A leucine on a loop of the target, the gamma-glutamylcyclotransferase AIG2-like domain-containing protein from Alphaproteobacteria, lay against two helices of a 64-residue minibinder. All structures and outcomes here were computed, and no affinity was measured.

Target sequence: MIGHSYFFGYGSLVNRASHSFAGAVPAQLTGWRRIWRHTDLRPVAYLTVVPDAHAEIDGLIAPVPDADWPALDAREAAYIRAPAAHQVRHPLPHRPEIAVYTIPDGLHASPSQAHPILLSYLDVVVQGYFREFGTAGVQRFFDTTHGWDASLLDDRNSPRYPRHQSLTDEERELTDRHLDRLGVSLLTSDR

Starting binder: SLEELFEEMAEDPEKRPILLELIKAMMEYFKDNYGKMSEEERKALRKIINMALRIYFRYIPGGQ

In silico complex, binder last:
Amino acid sequence: MIGHSYFFGYGSLVNRASHSFAGAVPAQLTGWRRIWRHTDLRPVAYLTVVPDAHAEIDGLIAPVPDADWPALDAREAAYIRAPAAHQVRHPLPHRPEIAVYTIPDGLHASPSQAHPILLSYLDVVVQGYFREFGTAGVQRFFDTTHGWDASLLDDRNSPRYPRHQSLTDEERELTDRHLDRLGVSLLTSDR
Amino acid sequence: SLEELFEEMAEDPEKRPILLELIKAMMEYFKDNYGKMSEEERKALRKIINMALRIYFRYIPGGQ
């Protein structure tokens, strides 16, 4: 698929099973850091990117279907587009326009205990990184993401994330190992 | 009121995309002018943006 307009995904887009965007290819984004934040909109953490001159993160780029930026903007209603073409390394033979979706500075804050990371969402993201970039890529995902001082809600038995995925034992164990290594705080289902 | 206007726009499928464009414009303005705004202005605009987004999400579930 050849297009002039692409977007860079660093969360659920990386998991091809979670969406119907065609033509996604691996890419790297410089100058932006993946981070967990919250907004006043919902009682969960959001994954976003913030400017960071020394950061580089893995992700995918995909064509914007029919170059319909309004439709994509509607899907990403809590985010805005930032132009990023000069910051993306990718394997395409041409140089498309590329945008990244970010929550505007000043509209997010560090997650509180009332704004946990949903494990069902994190599982989807990590499964994507595992399938696209292997175990080394999962290591890089965790190491290049900030905000692990957020609380985590273990909702695996009753997933709240609408596009949740079935995990293999290996995929579940891989996520759990990294959460344990980073000392991420788990919320109990009783609270 | 502004809330009633947003509700009217979000409820109507033909006006709903216009509400989204307005939300994006407000968010872009907030991003571009954050450092130039007073704390009072930031608080006021943040409240309006969040209100519009909450109303919009009531009719269209969020993406990420």
């Amino acid at each position: 698929m050849i297009g002039h307009s692409y977007f860079f995904g660093y969360g659920s887009l990386v998991n091809r099973a979670s969406h119907s965007f065609a033509g996604a290819v691996p890419a790297q984004l410089t100058g932006w850091r993946r981070i967990w934040r919250h907004t006043d909109l919902r009682p969960v953490a959001y994954l976003t990117v913030v400017p960071d001159a020394h950061a580089e993160i893995d992700g995918l780029i995909a064509p914007v279907p029919d170059a319909d930026w309004p439709a994509l903007d509607a899907r990403e209603a809590a985010y805005i587009r930032a132009p990023a073409a000069h910051q993306v390394r990718h394997p395409l033979p041409h140089r498309p326009e590329i945008a990244v979706y970010t929550i505007p500075d000043g509209l997010h804050a560090s997650p509180s205990q009332a704004h946990p990371i949903l494990l069902s969402y994190l599982d989807v993201v990590v499964q994507g990184y595992f399938r696209e970039f292997g175990t080394a890529g999962v290591q890089r995902f965790f190491d290049t993401t900030h905000g692990w001082d957020a609380s985590l809600l273990d909702d695996r038995n009753s997933p709240r994330y609408p596009r949740h995925q079935s995990l293999t034992d290996e995929e579940r164990e891989l996520t759990d190992r990294h959460l344990d290594r980073l000392g991420v705080s788990l919320l109990t289902s009783d609270r | 009121s502004l809330e009633e206007l947003f509700e009217e726009m979000a409820e109507d499928p033909e006006k709903r995309p216009i509400l989204l464009e307005l939300i994006k414009a407000m968010m872009e303005y907030f991003k571009d002018n954050y450092g130039k705004m007073s704390e009072e202005e930031r608080k006021a605009l943040r409240k309006i943006i969040n209100m519009a987004l909450r109303i919009y999400f009531r009719y269209i579930p969020g993406g990420q």

That leucine was target Leu107. The binder also covered the target's Ala74 to Ile80 stretch and its Asp40 loop. Each mutant was built on, and compared with, the best design so far, the incumbent. Below, substituted residues belong to the binder, and the residues they touch belong to the target unless marked otherwise.

The first mutant changed asparagine 50 to phenylalanine in helix 3, where the asparagine had hydrogen-bonded to target Asp40 and touched Leu41. Upon this substitution, the complex was predicted to form more readily, and the mutant became the incumbent. The ring lay against Thr39, Asp40, Leu41 and Leu107. Bridging two target loops with a hydrophobic group probably outweighed the lost hydrogen bond.

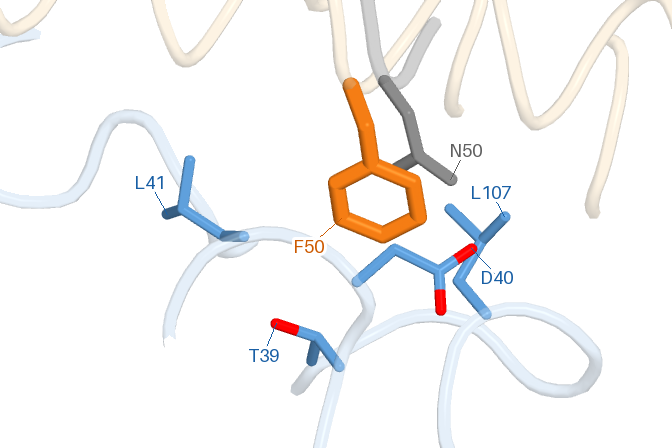
Asparagine 50 to phenylalanine beside target Thr39, Asp40, Leu41 and Leu107, with the old side chain gray, the new one orange and the target blue. In every panel, a dashed line is a polar contact in that particular model; the text follows the consensus of the predictions, so the two can differ.

In helix 2, isoleucine 23, which only grazed target Ala77, went to phenylalanine. As a result, predicted affinity fell, and the incumbent stayed. The ring settled on Ala77 while binder Leu20 lost its contact there, so it may merely have displaced a neighbor.

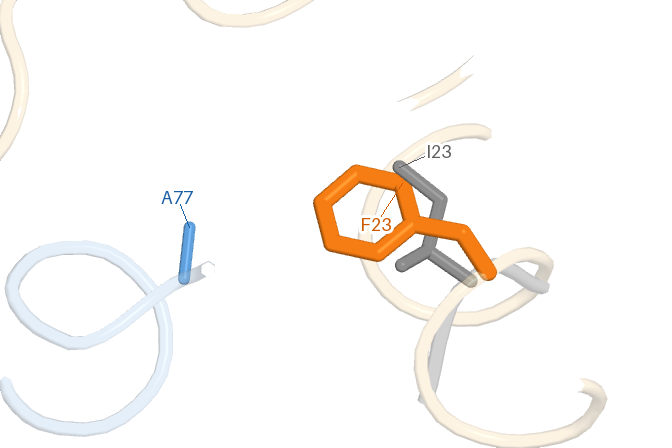
Isoleucine 23 to phenylalanine, with target Ala77.

Arginine 46 to leucine replaced a helix 3 residue that had hydrogen-bonded to the backbone of target Gly106 and rested on Leu107. This variant was predicted to bind far worse and was dropped. It could not be placed reliably on the target, which suggested that a short hydrocarbon could not stand in for arginine's reach and charged tip.

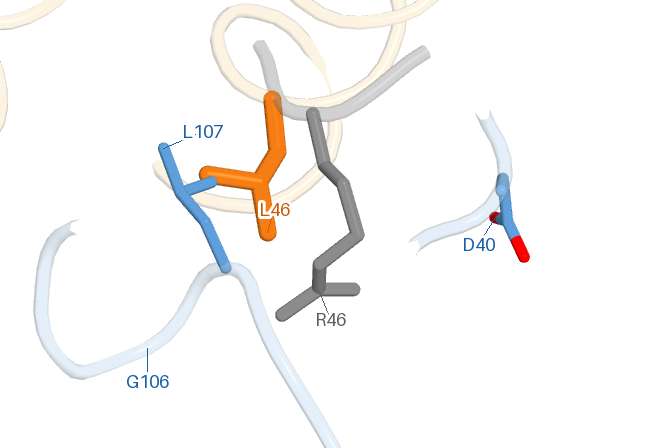
Arginine 46 to leucine, with target Asp40, Gly106 and Leu107.

Lysine 31 to phenylalanine was paired with arginine 54 to tyrosine. The lysine had touched target Ile80, while the arginine had touched Leu41 and hydrogen-bonded to the Asp40 backbone. With both substitutions, the complex was predicted to form far less readily, and neither was kept. No dependable pose emerged. Losing the backbone bond may have mattered, but either ring could have been responsible.

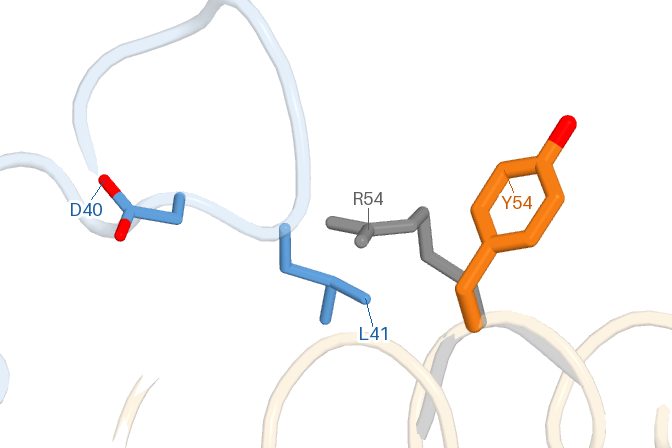
Arginine 54 to tyrosine near target Asp40 and Leu41, with the variant laid onto the earlier design's pose.

Another mutant combined leucine 20 to proline, in helix 2, with glycine 63 to tyrosine, in the C-terminal tail. The leucine had covered target Ala74 and Ala77, and the glycine by then only brushed Arg75 and Glu76. Predicted affinity rose, making this the incumbent. Pro20 retained only Ala74, while Tyr63 lay on Arg75 and hydrogen-bonded to its backbone and to Glu76. Anchoring the tail was a plausible explanation, though neither substitution was tested alone.

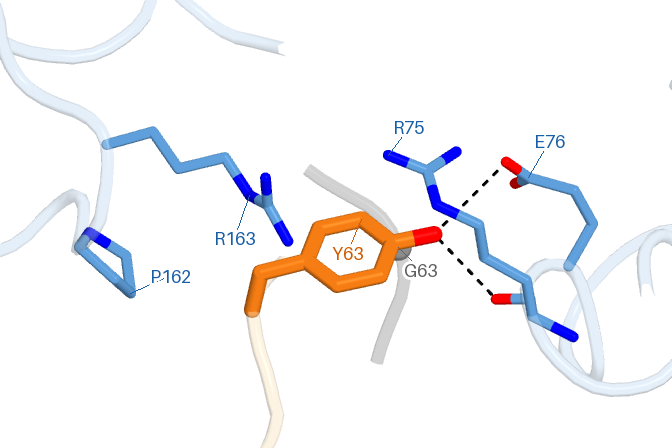
Glycine 63 to tyrosine near target Arg75, Glu76, Pro162 and Arg163, with the old binder laid onto the new pose.

Lysine 31 to glutamine, tyrosine 34 to arginine and isoleucine 60 to tyrosine came together. The first two had touched target Ile80 and Gly106 respectively, and the third had no lasting partner. The variant was predicted to bind about as well and was not adopted. Gln31 reached Pro104 and the Asp105 backbone, Arg34 touched Asp105, and Tyr60 stayed free. Binder Arg46 also gained a salt bridge to Asp40. The new contacts apparently just offset the old ones.

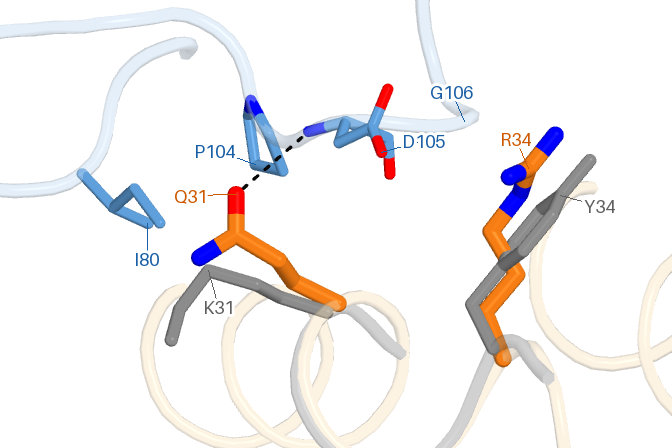
Lysine 31 to glutamine and tyrosine 34 to arginine, with target Ile80, Pro104, Asp105 and Gly106.

Helix 2 then received isoleucine 23 to glutamine, phenylalanine 30 to histidine and tyrosine 34 to leucine. The isoleucine had skimmed target Ala77, the phenylalanine had covered Gly106 and Leu107, and the tyrosine had touched Gly106. Upon these substitutions, the modelled complex formed far less readily, and the incumbent stood. Gln23 bonded to the Ala77 backbone, His30 kept the old partners, and Leu34 added Asp105, while binder Arg46 traded its Gly106 bond for an Asp40 salt bridge. The contacts did not explain so large a drop, though histidine may have been too polar a cover for Leu107.

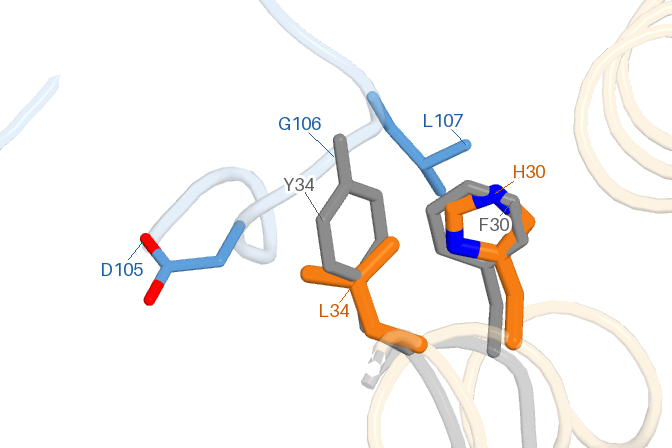
Phenylalanine 30 to histidine and tyrosine 34 to leucine, with target Asp105, Gly106 and Leu107.

Helix 3 received arginine 46 to isoleucine, isoleucine 49 to glutamate and arginine 54 to glutamine. The first two had rested on target Leu107, and the arginines had bonded to the Gly106 and Asp40 backbones. As a result, predicted affinity fell steeply, and the mutant was discarded. The model found no convincing arrangement. Losing Arg46 might have sufficed, and a carboxylate beside Leu107 was unlikely to help.

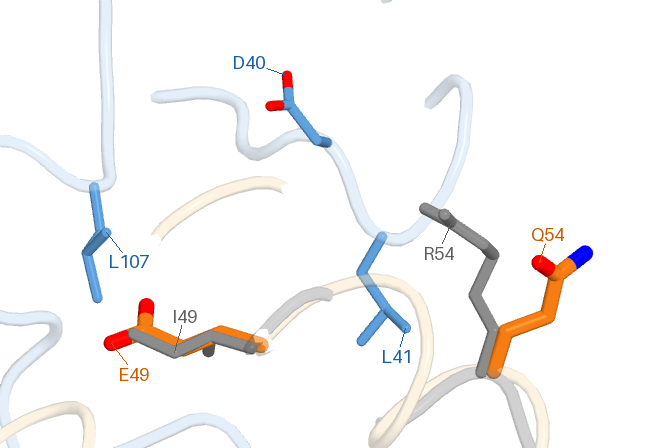
Arginine 54 to glutamine and isoleucine 49 to glutamate near target Asp40, Leu41 and Leu107, with the variant laid onto the earlier design's pose.

Arginine 46 to methionine, phenylalanine 50 to tyrosine and tyrosine 63 to proline altered the residues facing, in turn, target Gly106 and Leu107, the patch around Leu41, and Arg75 and Glu76. This variant was predicted to bind far worse and was set aside. Its placement was uncertain. Proline could not supply tyrosine's hydrogen bonds, but the missing arginine obscured any effect at the other positions.

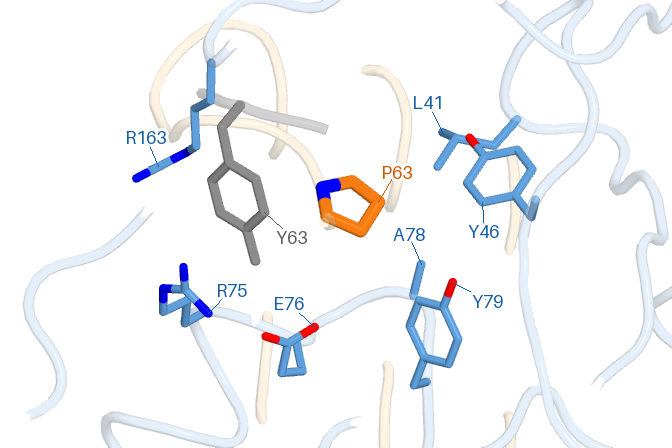
Tyrosine 63 to proline near target Arg75, Glu76, Tyr79 and Arg163, with the variant laid onto the earlier design's pose.

Phenylalanine 30 to leucine, arginine 46 to glutamine and isoleucine 49 to leucine changed three residues that had all touched target Leu107. The complex was predicted to form far less readily, leaving the incumbent in place. Again no trustworthy pose appeared. Every uncharged replacement for Arg46 had fared this way, hinting that its charge near Asp40 mattered, although only leucine was tried alone.

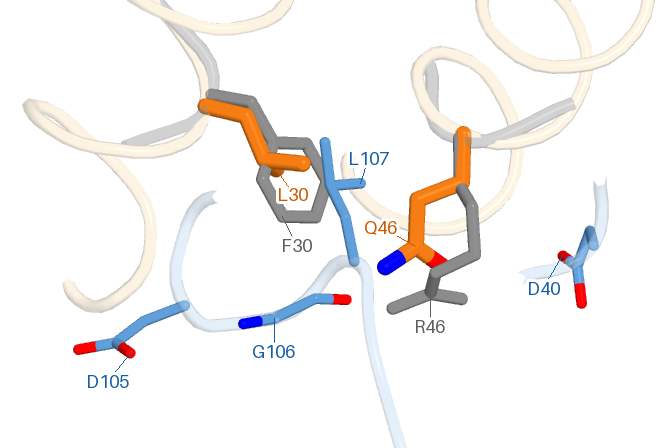
Arginine 46 to glutamine and phenylalanine 30 to leucine near target Asp40, Asp105, Gly106 and Leu107, with the variant laid onto the earlier design's pose.

Alanine 25 to serine, in helix 2, and isoleucine 60 to tyrosine involved residues without persistent target contacts. Predicted affinity was neither gained nor lost, and the incumbent remained. The new side chains found no steady partners either, which probably explained the indifference.

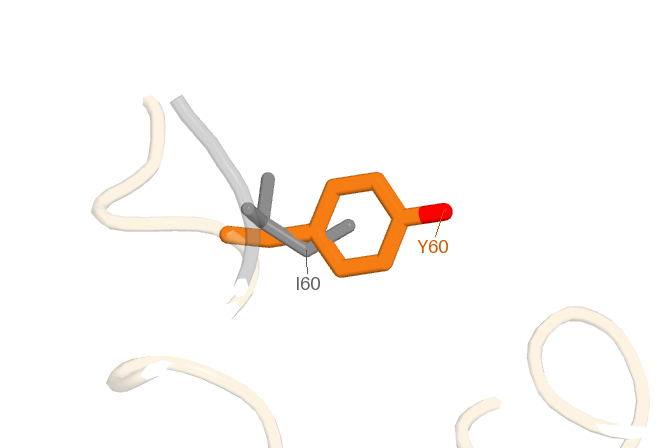
Isoleucine 60 to tyrosine, with no target residue close enough to be drawn.

Proline 20 to leucine, a reversion, accompanied lysine 31 to glutamine. The old residues had touched target Ala74 and Ile80 respectively. The variant was predicted to bind worse and was not retained. Leu20 regained Ala77, Gln31 touched Ile80 and Pro104, and binder Lys24 recovered a bond to the Ala77 backbone. These added contacts left the decline unexplained.

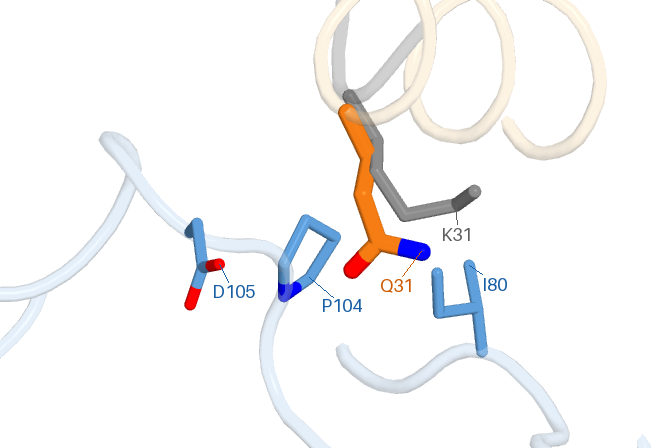
Lysine 31 to glutamine, with target Ile80, Pro104 and Asp105.

Glutamate 28 to leucine joined lysine 31 to glutamine and tyrosine 34 to arginine along helix 2. The glutamate had scarcely reached target Ile80 and Arg81, the lysine had touched Ile80, and the tyrosine Gly106. Upon these substitutions, the modelled complex formed more readily, giving a new incumbent. Leu28 covered Ile80, Gln31 bonded to the Asp105 backbone, and Arg34 formed a salt bridge with Asp105. Binder Arg46 lost its Gly106 bond, so that bond was apparently dispensable. Gln31 and Arg34 had earlier brought no gain alongside Tyr60, so Leu28 may have helped by taking over the hydrophobic contact that Lys31 gave up, though it was never isolated.

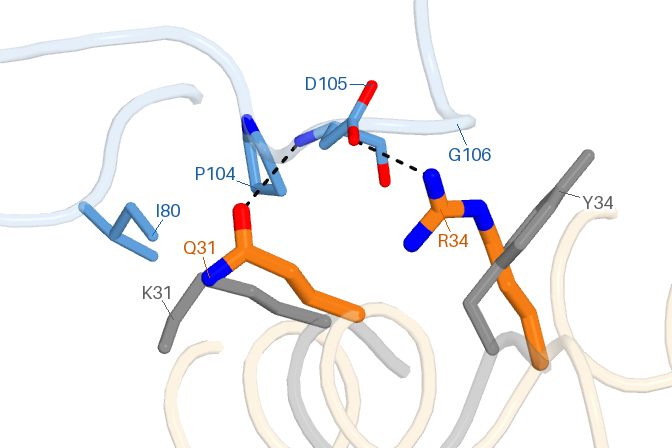
Lysine 31 to glutamine and tyrosine 34 to arginine, with target Ile80, Pro104, Asp105 and Gly106.

Proline 20 to leucine returned with phenylalanine 30 to tyrosine and, in helix 3, tyrosine 56 to phenylalanine. The proline had touched target Ala74 and the phenylalanine Gly106 and Leu107, while the tyrosine had touched Ala77 and bonded to the Ala74 backbone. As a result, predicted affinity rose, and all three were carried forward. Leu20 spanned Asp73, Ala74 and Ala77, Tyr30 kept the same partners, and Phe56 lay on both alanines, with binder Ile60 joining at Ala74. Fuller hydrophobic cover of the alanines may have helped, but Leu20 had also appeared in a poorer mutant and could not be credited alone.

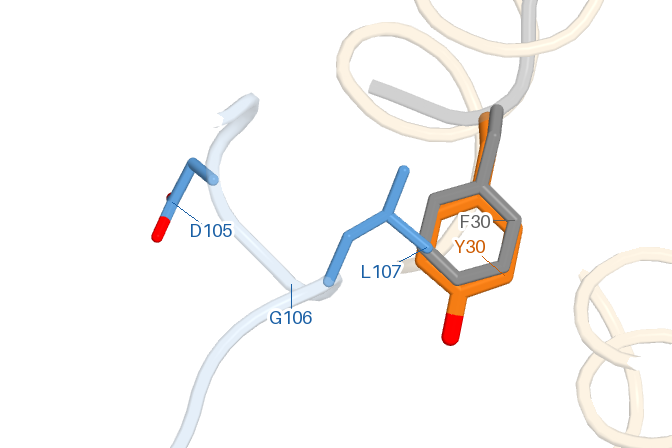
Phenylalanine 30 to tyrosine, with target Asp105, Gly106 and Leu107.

Leucine 53 to methionine, in helix 3, was combined with tyrosine 63 to arginine. The leucine had covered target Ala77 and Ala78. The tyrosine had lain against Phe21, Arg75 and Glu76, with its backbone bonded to Arg75, Tyr161 and Arg163. This variant was predicted to bind worse and was passed over. Met53 kept only Ala78, and Arg63 held on to Phe21 and Arg75 but came close to Arg163. Charge repulsion, thinner packing or both could have been the cause.

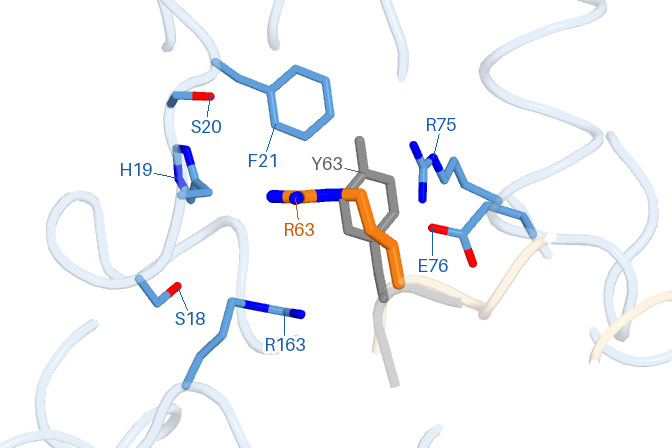
Tyrosine 63 to arginine, with target Phe21, Arg75, Glu76 and Arg163.

The best design overall was the mutant that brought in Tyr30 and Phe56 and restored Leu20. It also carried Leu28, Gln31, Arg34, Phe50 and Tyr63, and was predicted to bind far better than the starting binder, with a confidently modelled interface.

Final binder: SLEELFEEMAEDPEKRPILLELIKAMMLYYQDNRGKMSEEERKALRKIIFMALRIFFRYIPGYQ

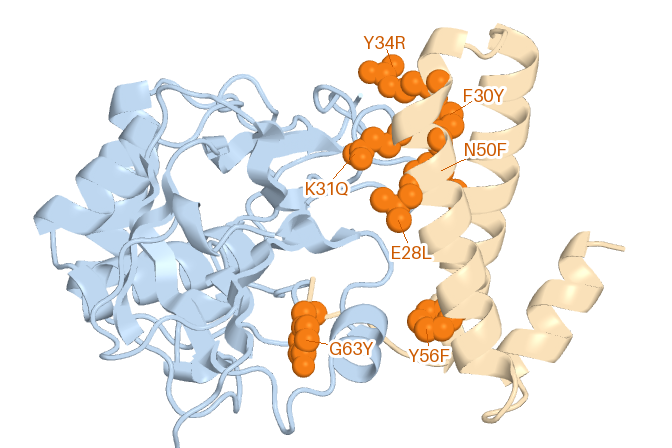
The whole final complex, with the target pale blue, the binder pale orange and the side chains that differ from the start as orange spheres.

The predictions favored a binder that enclosed target Leu107 with Met27, Ile49, Arg46 and large aromatic rings at positions 30 and 50, with Phe50 also reaching Leu41. The target's Ala74, Ala77 and Ala78 suited hydrophobic side chains at binder positions 20, 53, 56 and 57, and its Ile80 suited leucine at 28. Polar contacts came from binder Lys24 to the target backbone between Asp73 and Tyr79, Arg54 to the Asp40 backbone, and Gln31 and Arg34 to Asp105, while Tyr63 held the tail against Arg75. The predictions weighed most clearly against replacing Arg46, and also against phenylalanine at 23. On evidence from combined substitutions only, they disfavored replacing Arg54, putting histidine or leucine at 30, burying an acid beside target Leu107, and placing a positive charge next to target Arg163.